Side-chain changes in a nanobody against a RelE/StbE family toxin

The target is a bacterial type II toxin-antitoxin mRNA interferase toxin of the RelE/StbE family.

Target sequence: MKLNWSSSYKRAFKRTVKINPDAQQKIITVMEKLSIDPFSLELKTHKLKGILENSWACAAGYDLRIIFNFVKNTETSEAEILLIDIGTHDQVY

Starting nanobody, numbered sequentially like the target: QVQLQESGGGLVQAGGSLRLSCAASGNTLSGADMGWYRQAPGKEREFVAAILSFDFAIYADSVKGRFTISRDNAKNTVYLQMNSLKPEDTAVYYCASFDYGYWGQGTQVTVSS

All structures and effects described here are computed predictions, not measurements.

The first candidate makes the change F98M in the nanobody's CDR3, where Phe98 rests against the target's Phe39 and Trp56. It is predicted to bind worse than the starting design, which remains the template. Methionine keeps the contact with Phe39 but loses Trp56, suggesting that a flexible chain spans these rings less well than an aromatic one.

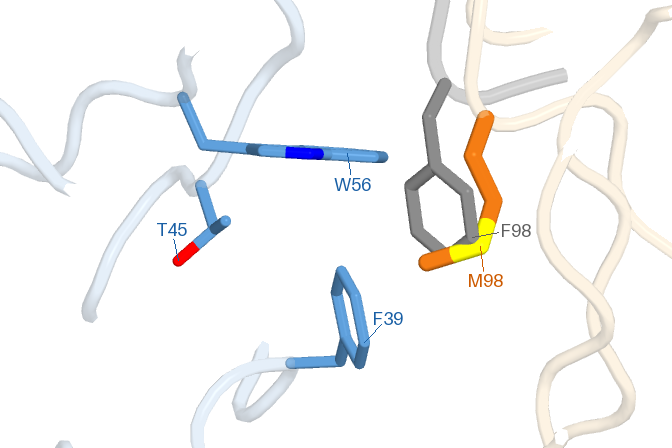
F98M beside target Phe39, Thr45 and Trp56, with the old side chain gray, the new one orange and the target's residues blue. Throughout, dashed lines are the polar contacts of just the one model drawn; some don't hold up in repeat predictions, and the text doesn't count them.

S53R/F98W pairs the same CDR3 position with CDR2's Ser53, which only grazes the target's Lys47. This candidate is predicted to bind better and becomes the template. Arg53 hydrogen-bonds to target Asn54, while the larger ring of Trp98 reaches Lys47 as well as Phe39 and Trp56. Either change could account for the gain.

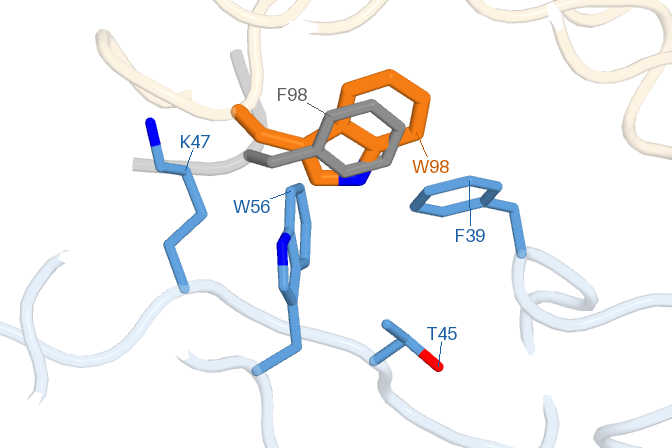
F98W with target Phe39, Thr45, Lys47 and Trp56.

W98V puts a small, branched side chain in place of the tryptophan touching target Phe39, Lys47 and Trp56. Predicted binding is far weaker, and Trp98 stays. No reliable pose emerges, probably because valine is too short to cover that surface.

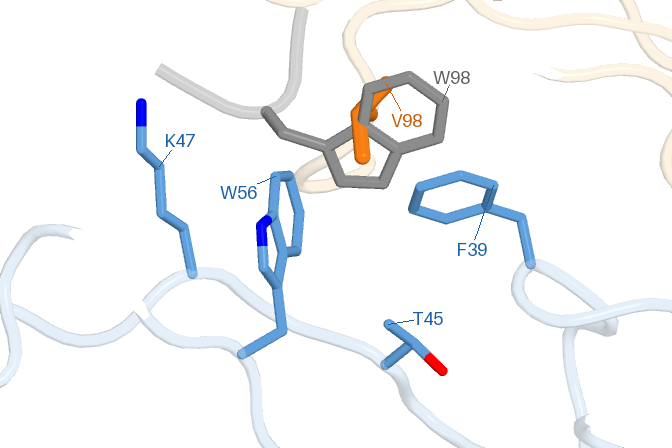
W98V with target Phe39, Thr45, Lys47 and Trp56.

D55T/A57I alters two CDR2 residues, neither in consistent contact with the target. The candidate is superior by the score, and both changes enter the template. Thr55 hydrogen-bonds to target Lys72, including through the backbone, while Ile57 makes no lasting contact and Arg53 loses its bond to target Asn54. The Lys72 bonds are a plausible source of the gain, though neither change is tested alone.

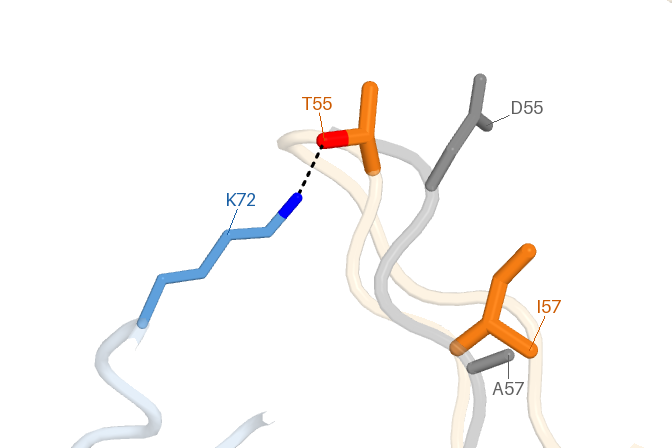
D55T/A57I with target Lys72.

A50L enlarges a CDR2 alanine that lies against the target's Phe39. It is expected to hurt binding badly, so alanine is retained. The complex cannot be modelled with confidence, and a likely reason is that a space suited to a methyl group has no room for leucine.

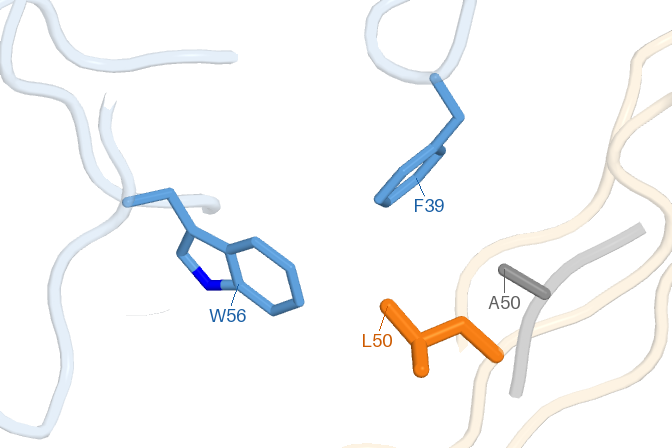
A50L with target Phe39 and Trp56.

R53E reverses the charge of a CDR2 arginine that sits near the target's Lys47, which is also positive. The candidate is predicted to bind more weakly, and Arg53 stays. Glu53 only brushes target Asn54 and forms no salt bridge with Lys47. The contacts do not fully explain the loss, but they show that an opposite charge nearby need not produce a pairing.

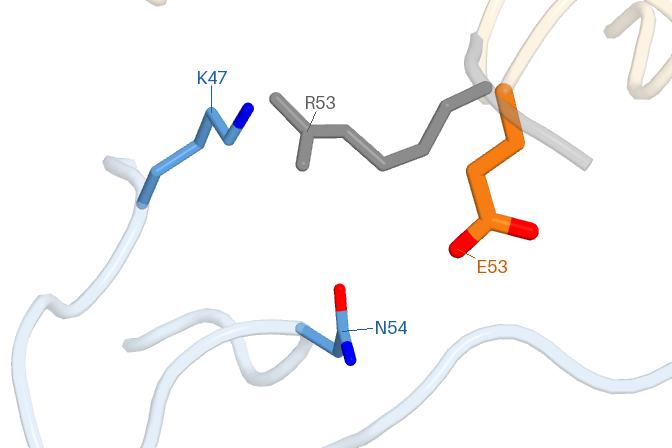
R53E with target Lys47 and Asn54.

D33S/D99N neutralizes aspartates in CDR1 and CDR3. Both form salt bridges with target Lys47, and Asp33 also touches target Trp56. The result is far inferior by the score, leaving the template unchanged. No dependable pose is found. Serine and asparagine can hydrogen-bond but cannot balance the lysine's charge, which probably matters, although the two losses cannot be separated here.

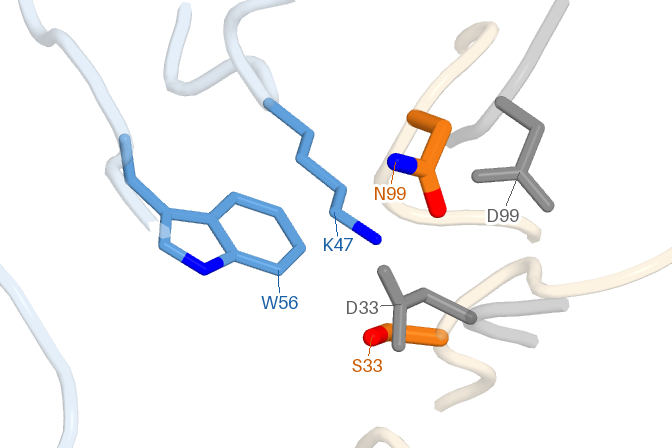
D33S/D99N with target Lys47 and Trp56.

F54Y/F56Y adds a hydroxyl to two CDR2 rings. Phe54 lightly touches the target's Asn54 and Lys72, and Phe56 lies on its Phe70, Val71 and Lys72. This candidate is predicted to bind worse and is set aside. The tyrosines touch the same residues, so the contacts give no clear cause. Perhaps a hydroxyl is partly buried without a bonding partner.

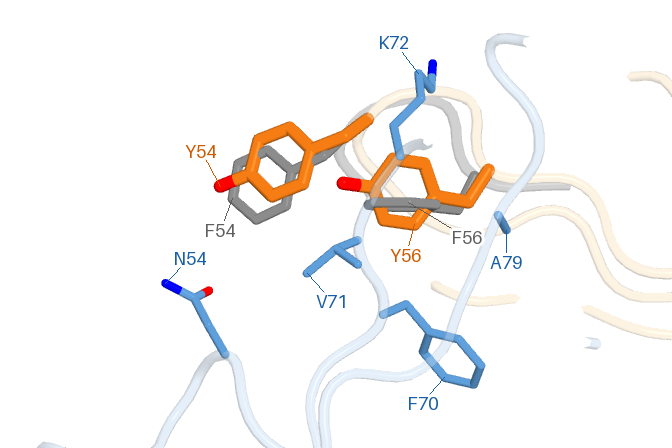
F54Y/F56Y with target Asn54, Phe70, Val71, Lys72 and Ala79.

F56I replaces the nanobody ring lying on target Phe70, Val71 and Lys72 with a branched aliphatic side chain. It is predicted to bind more tightly, and the template takes it up. Ile56 keeps Phe70 and Val71 but gives up Lys72, while the nanobody's framework Tyr37 gains packing against target Phe39. A more compact side chain on this strand may let the whole interface settle better.

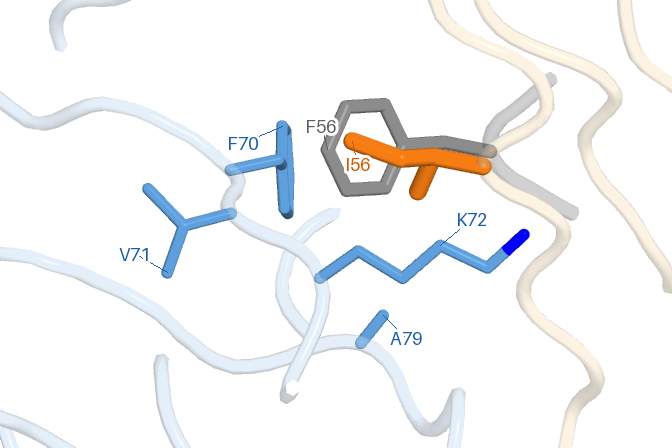
F56I with target Phe70, Val71, Lys72 and Ala79.

D33L/I56L places leucine at two sites: Asp33, which pairs with target Lys47 and touches Trp56, and Ile56, which contacts target Phe70 and Val71. The candidate is predicted to bind much worse and is dropped. It yields no trustworthy pose. Losing the salt bridge is the likelier cause, but the altered branching at position 56 could contribute.

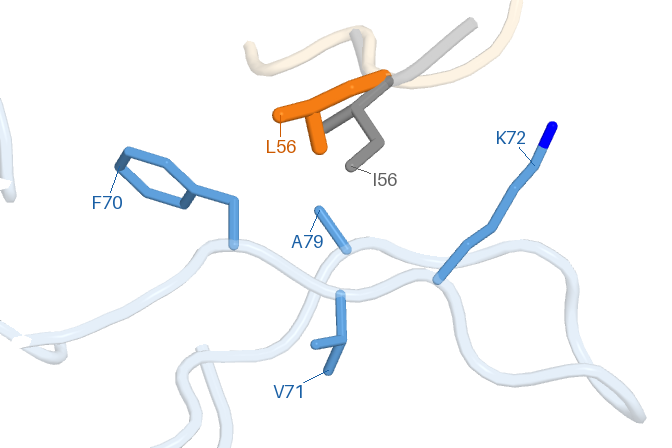
I56L, with the variant laid onto the template's pose, beside target Phe70, Val71, Lys72 and Ala79.

W98Y tries a smaller aromatic in place of the tryptophan that covers target Phe39, Lys47 and Trp56. The change is expected to hurt binding and is not kept. Tyr98 reaches all three, but framework contacts suffer: Tyr37 loses its packing and backbone hydrogen bond with target Phe39, and Trp103 leaves target Leu41. The larger ring may help seat the nanobody so that these contacts form.

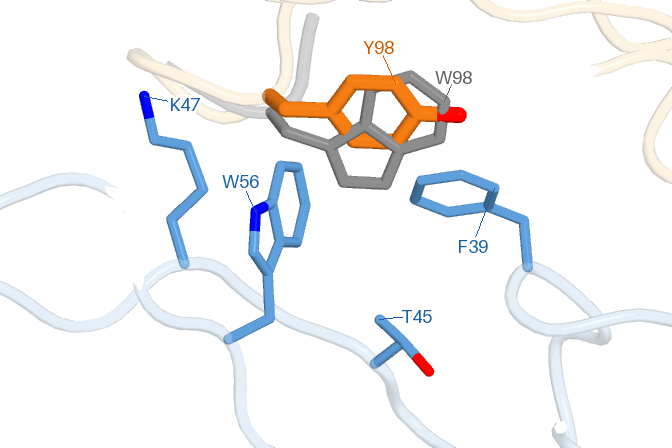
W98Y with target Phe39, Thr45, Lys47 and Trp56.

L52M/T55Y changes CDR2's Leu52, which nestles against target Phe39, Trp56 and Phe70, along with Thr55, the partner of target Lys72. It is inferior by the score, so the template stands. Met52 touches the same three rings, but Tyr55 keeps only the backbone bond to Lys72, and the nanobody's Ala50 loses contact with Phe39. Either the missing bond or looser packing could be responsible.

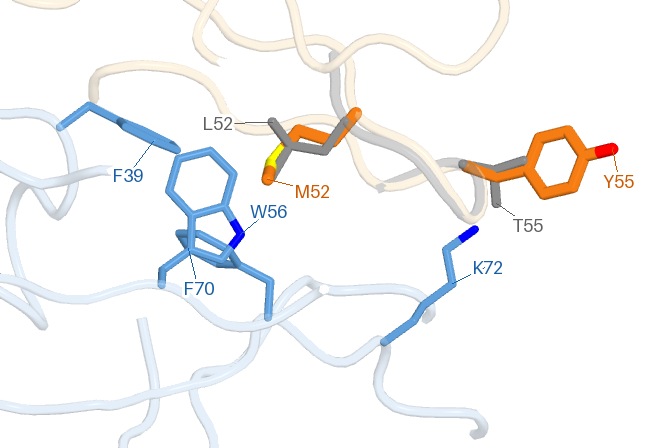
L52M/T55Y with target Phe39, Trp56, Phe70 and Lys72.

D33L on its own removes a salt bridge to target Lys47 from a residue that also touches Trp56. The candidate is predicted to bind far more weakly, with no credible pose, and Asp33 stays. This change alone is thus enough for a large loss, which leaves the effect of I56L unknown. Nonpolar packing apparently cannot replace the charge pairing.

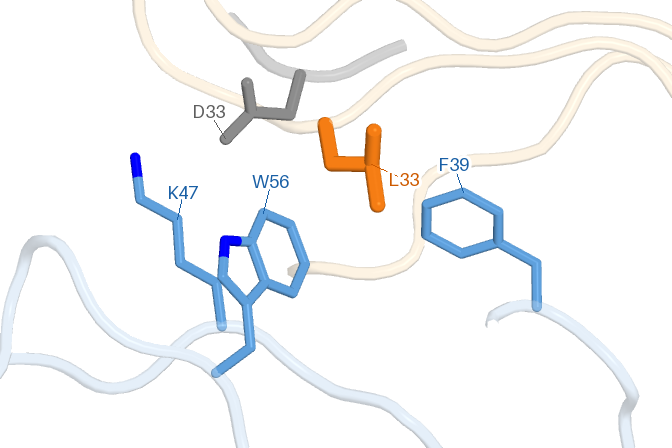
D33L with target Phe39, Lys47 and Trp56.

W98Y/Y100F revisits the tryptophan on target Phe39, Lys47 and Trp56, and also removes the hydroxyl of CDR3's Tyr100, which has no stable target contact. It is predicted to bind worse and is not adopted. Tyr98 now touches Phe39 and Trp56 but not Lys47, and Phe100 stays uninvolved. Since W98Y also hurts by itself, the smaller ring is the probable cause.

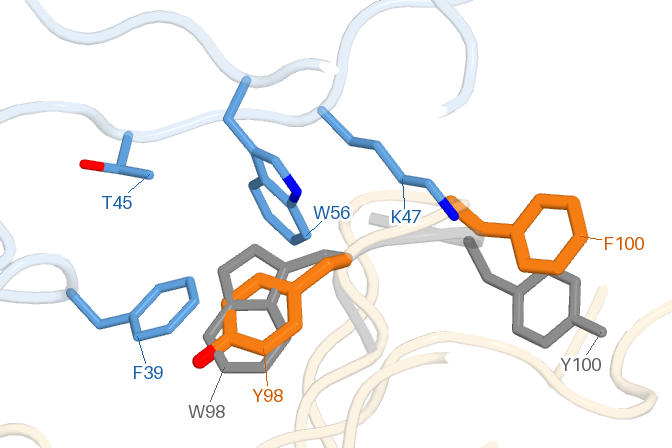
W98Y/Y100F with target Phe39, Thr45, Lys47 and Trp56.

D33Y/I58Y puts tyrosine in place of Asp33, the partner of target Lys47, and CDR2's Ile58, which contacts target Met1, Phe70 and Ala79. The pair is expected to hurt greatly, and neither change is kept. The pose is too uncertain to read. Every candidate lacking Asp33 fares this way, so little can be concluded about Tyr58.

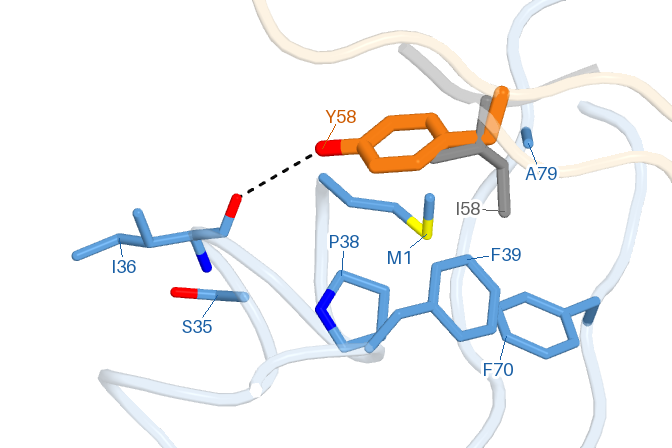
I58Y with target Met1, Ser35, Ile36, Pro38, Phe39, Phe70 and Ala79.

L52M/F54S alters the leucine among target Phe39, Trp56 and Phe70, and the phenylalanine that now rests on target Asn54. Predicted binding is weaker, and the template is unchanged. Met52 misses Phe70, and Ser54 holds no contact. Although the nanobody's Ile56 gains target Lys72, Thr55 loses its bonds to that lysine and Tyr37 its packing on Phe39. The pattern suggests a shifted CDR2, which either change might cause.

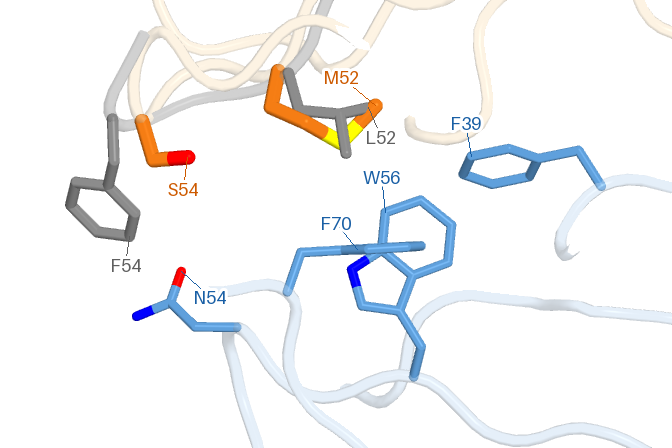
L52M/F54S with target Phe39, Asn54, Trp56 and Phe70.

L52S/T55F swaps the leucine on target Phe39, Trp56 and Phe70 for a small polar residue, and the threonine bonded to target Lys72 for a ring. This candidate is far inferior by the score and is discarded. Ser52 loses all three aromatic contacts, Phe55 merely skims Lys72, and the nanobody's Phe54 leaves target Asn54. Losing hydrophobic packing and hydrogen bonds together probably explains the size of the drop.

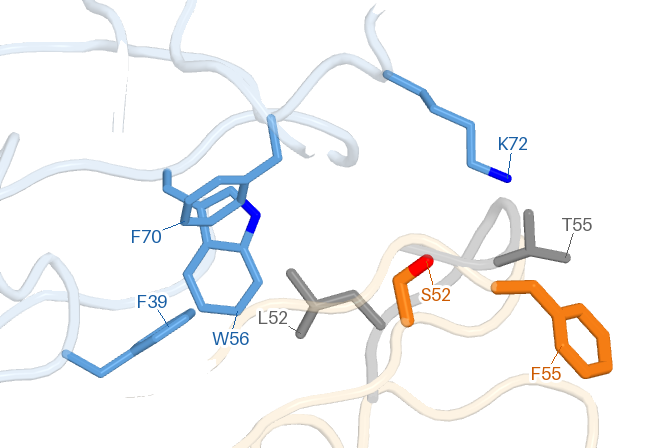
L52S/T55F with target Phe39, Trp56, Phe70 and Lys72.

The best design is the template carrying S53R/D55T/F56I/A57I/F98W. It has a confidently modelled interface and is predicted to bind far better than the starting nanobody.

Final sequence: QVQLQESGGGLVQAGGSLRLSCAASGNTLSGADMGWYRQAPGKEREFVAAILRFTIIIYADSVKGRFTISRDNAKNTVYLQMNSLKPEDTAVYYCASWDYGYWGQGTQVTVSS

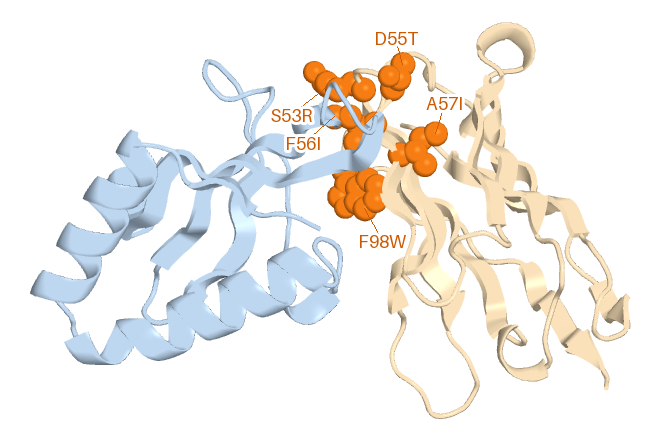
The whole final complex, with the target pale blue, the nanobody pale orange and the side chains that differ from the start as orange spheres.

The predictions favor a binder that covers the target's aromatic patch of Phe39, Trp56 and Phe70 while pairing with its Lys47. On the nanobody, that means tryptophan at 98, leucine at 52 and a small alanine at 50, together with negative charge at 33 and probably at 99, which is never changed alone. Framework Tyr37, Arg45, Phe47 and Trp103 extend the interface over target Asp37, Phe39 and Leu41, though none is varied.

Along the target's strand from Phe70 to Lys72, the predictions favor isoleucine over an aromatic at nanobody position 56, and threonine at 55 for hydrogen bonds to Lys72. The nanobody's Ile58 covers target Met1, Phe70 and Ala79, while its Arg53 and Phe54 meet target Asn54. The changes to avoid are removing the charge at 33, enlarging 50, shrinking 98 and placing glutamate at 53. Replacing Leu52, Phe54 or Thr55 also looks unfavorable, although that evidence comes only from paired changes.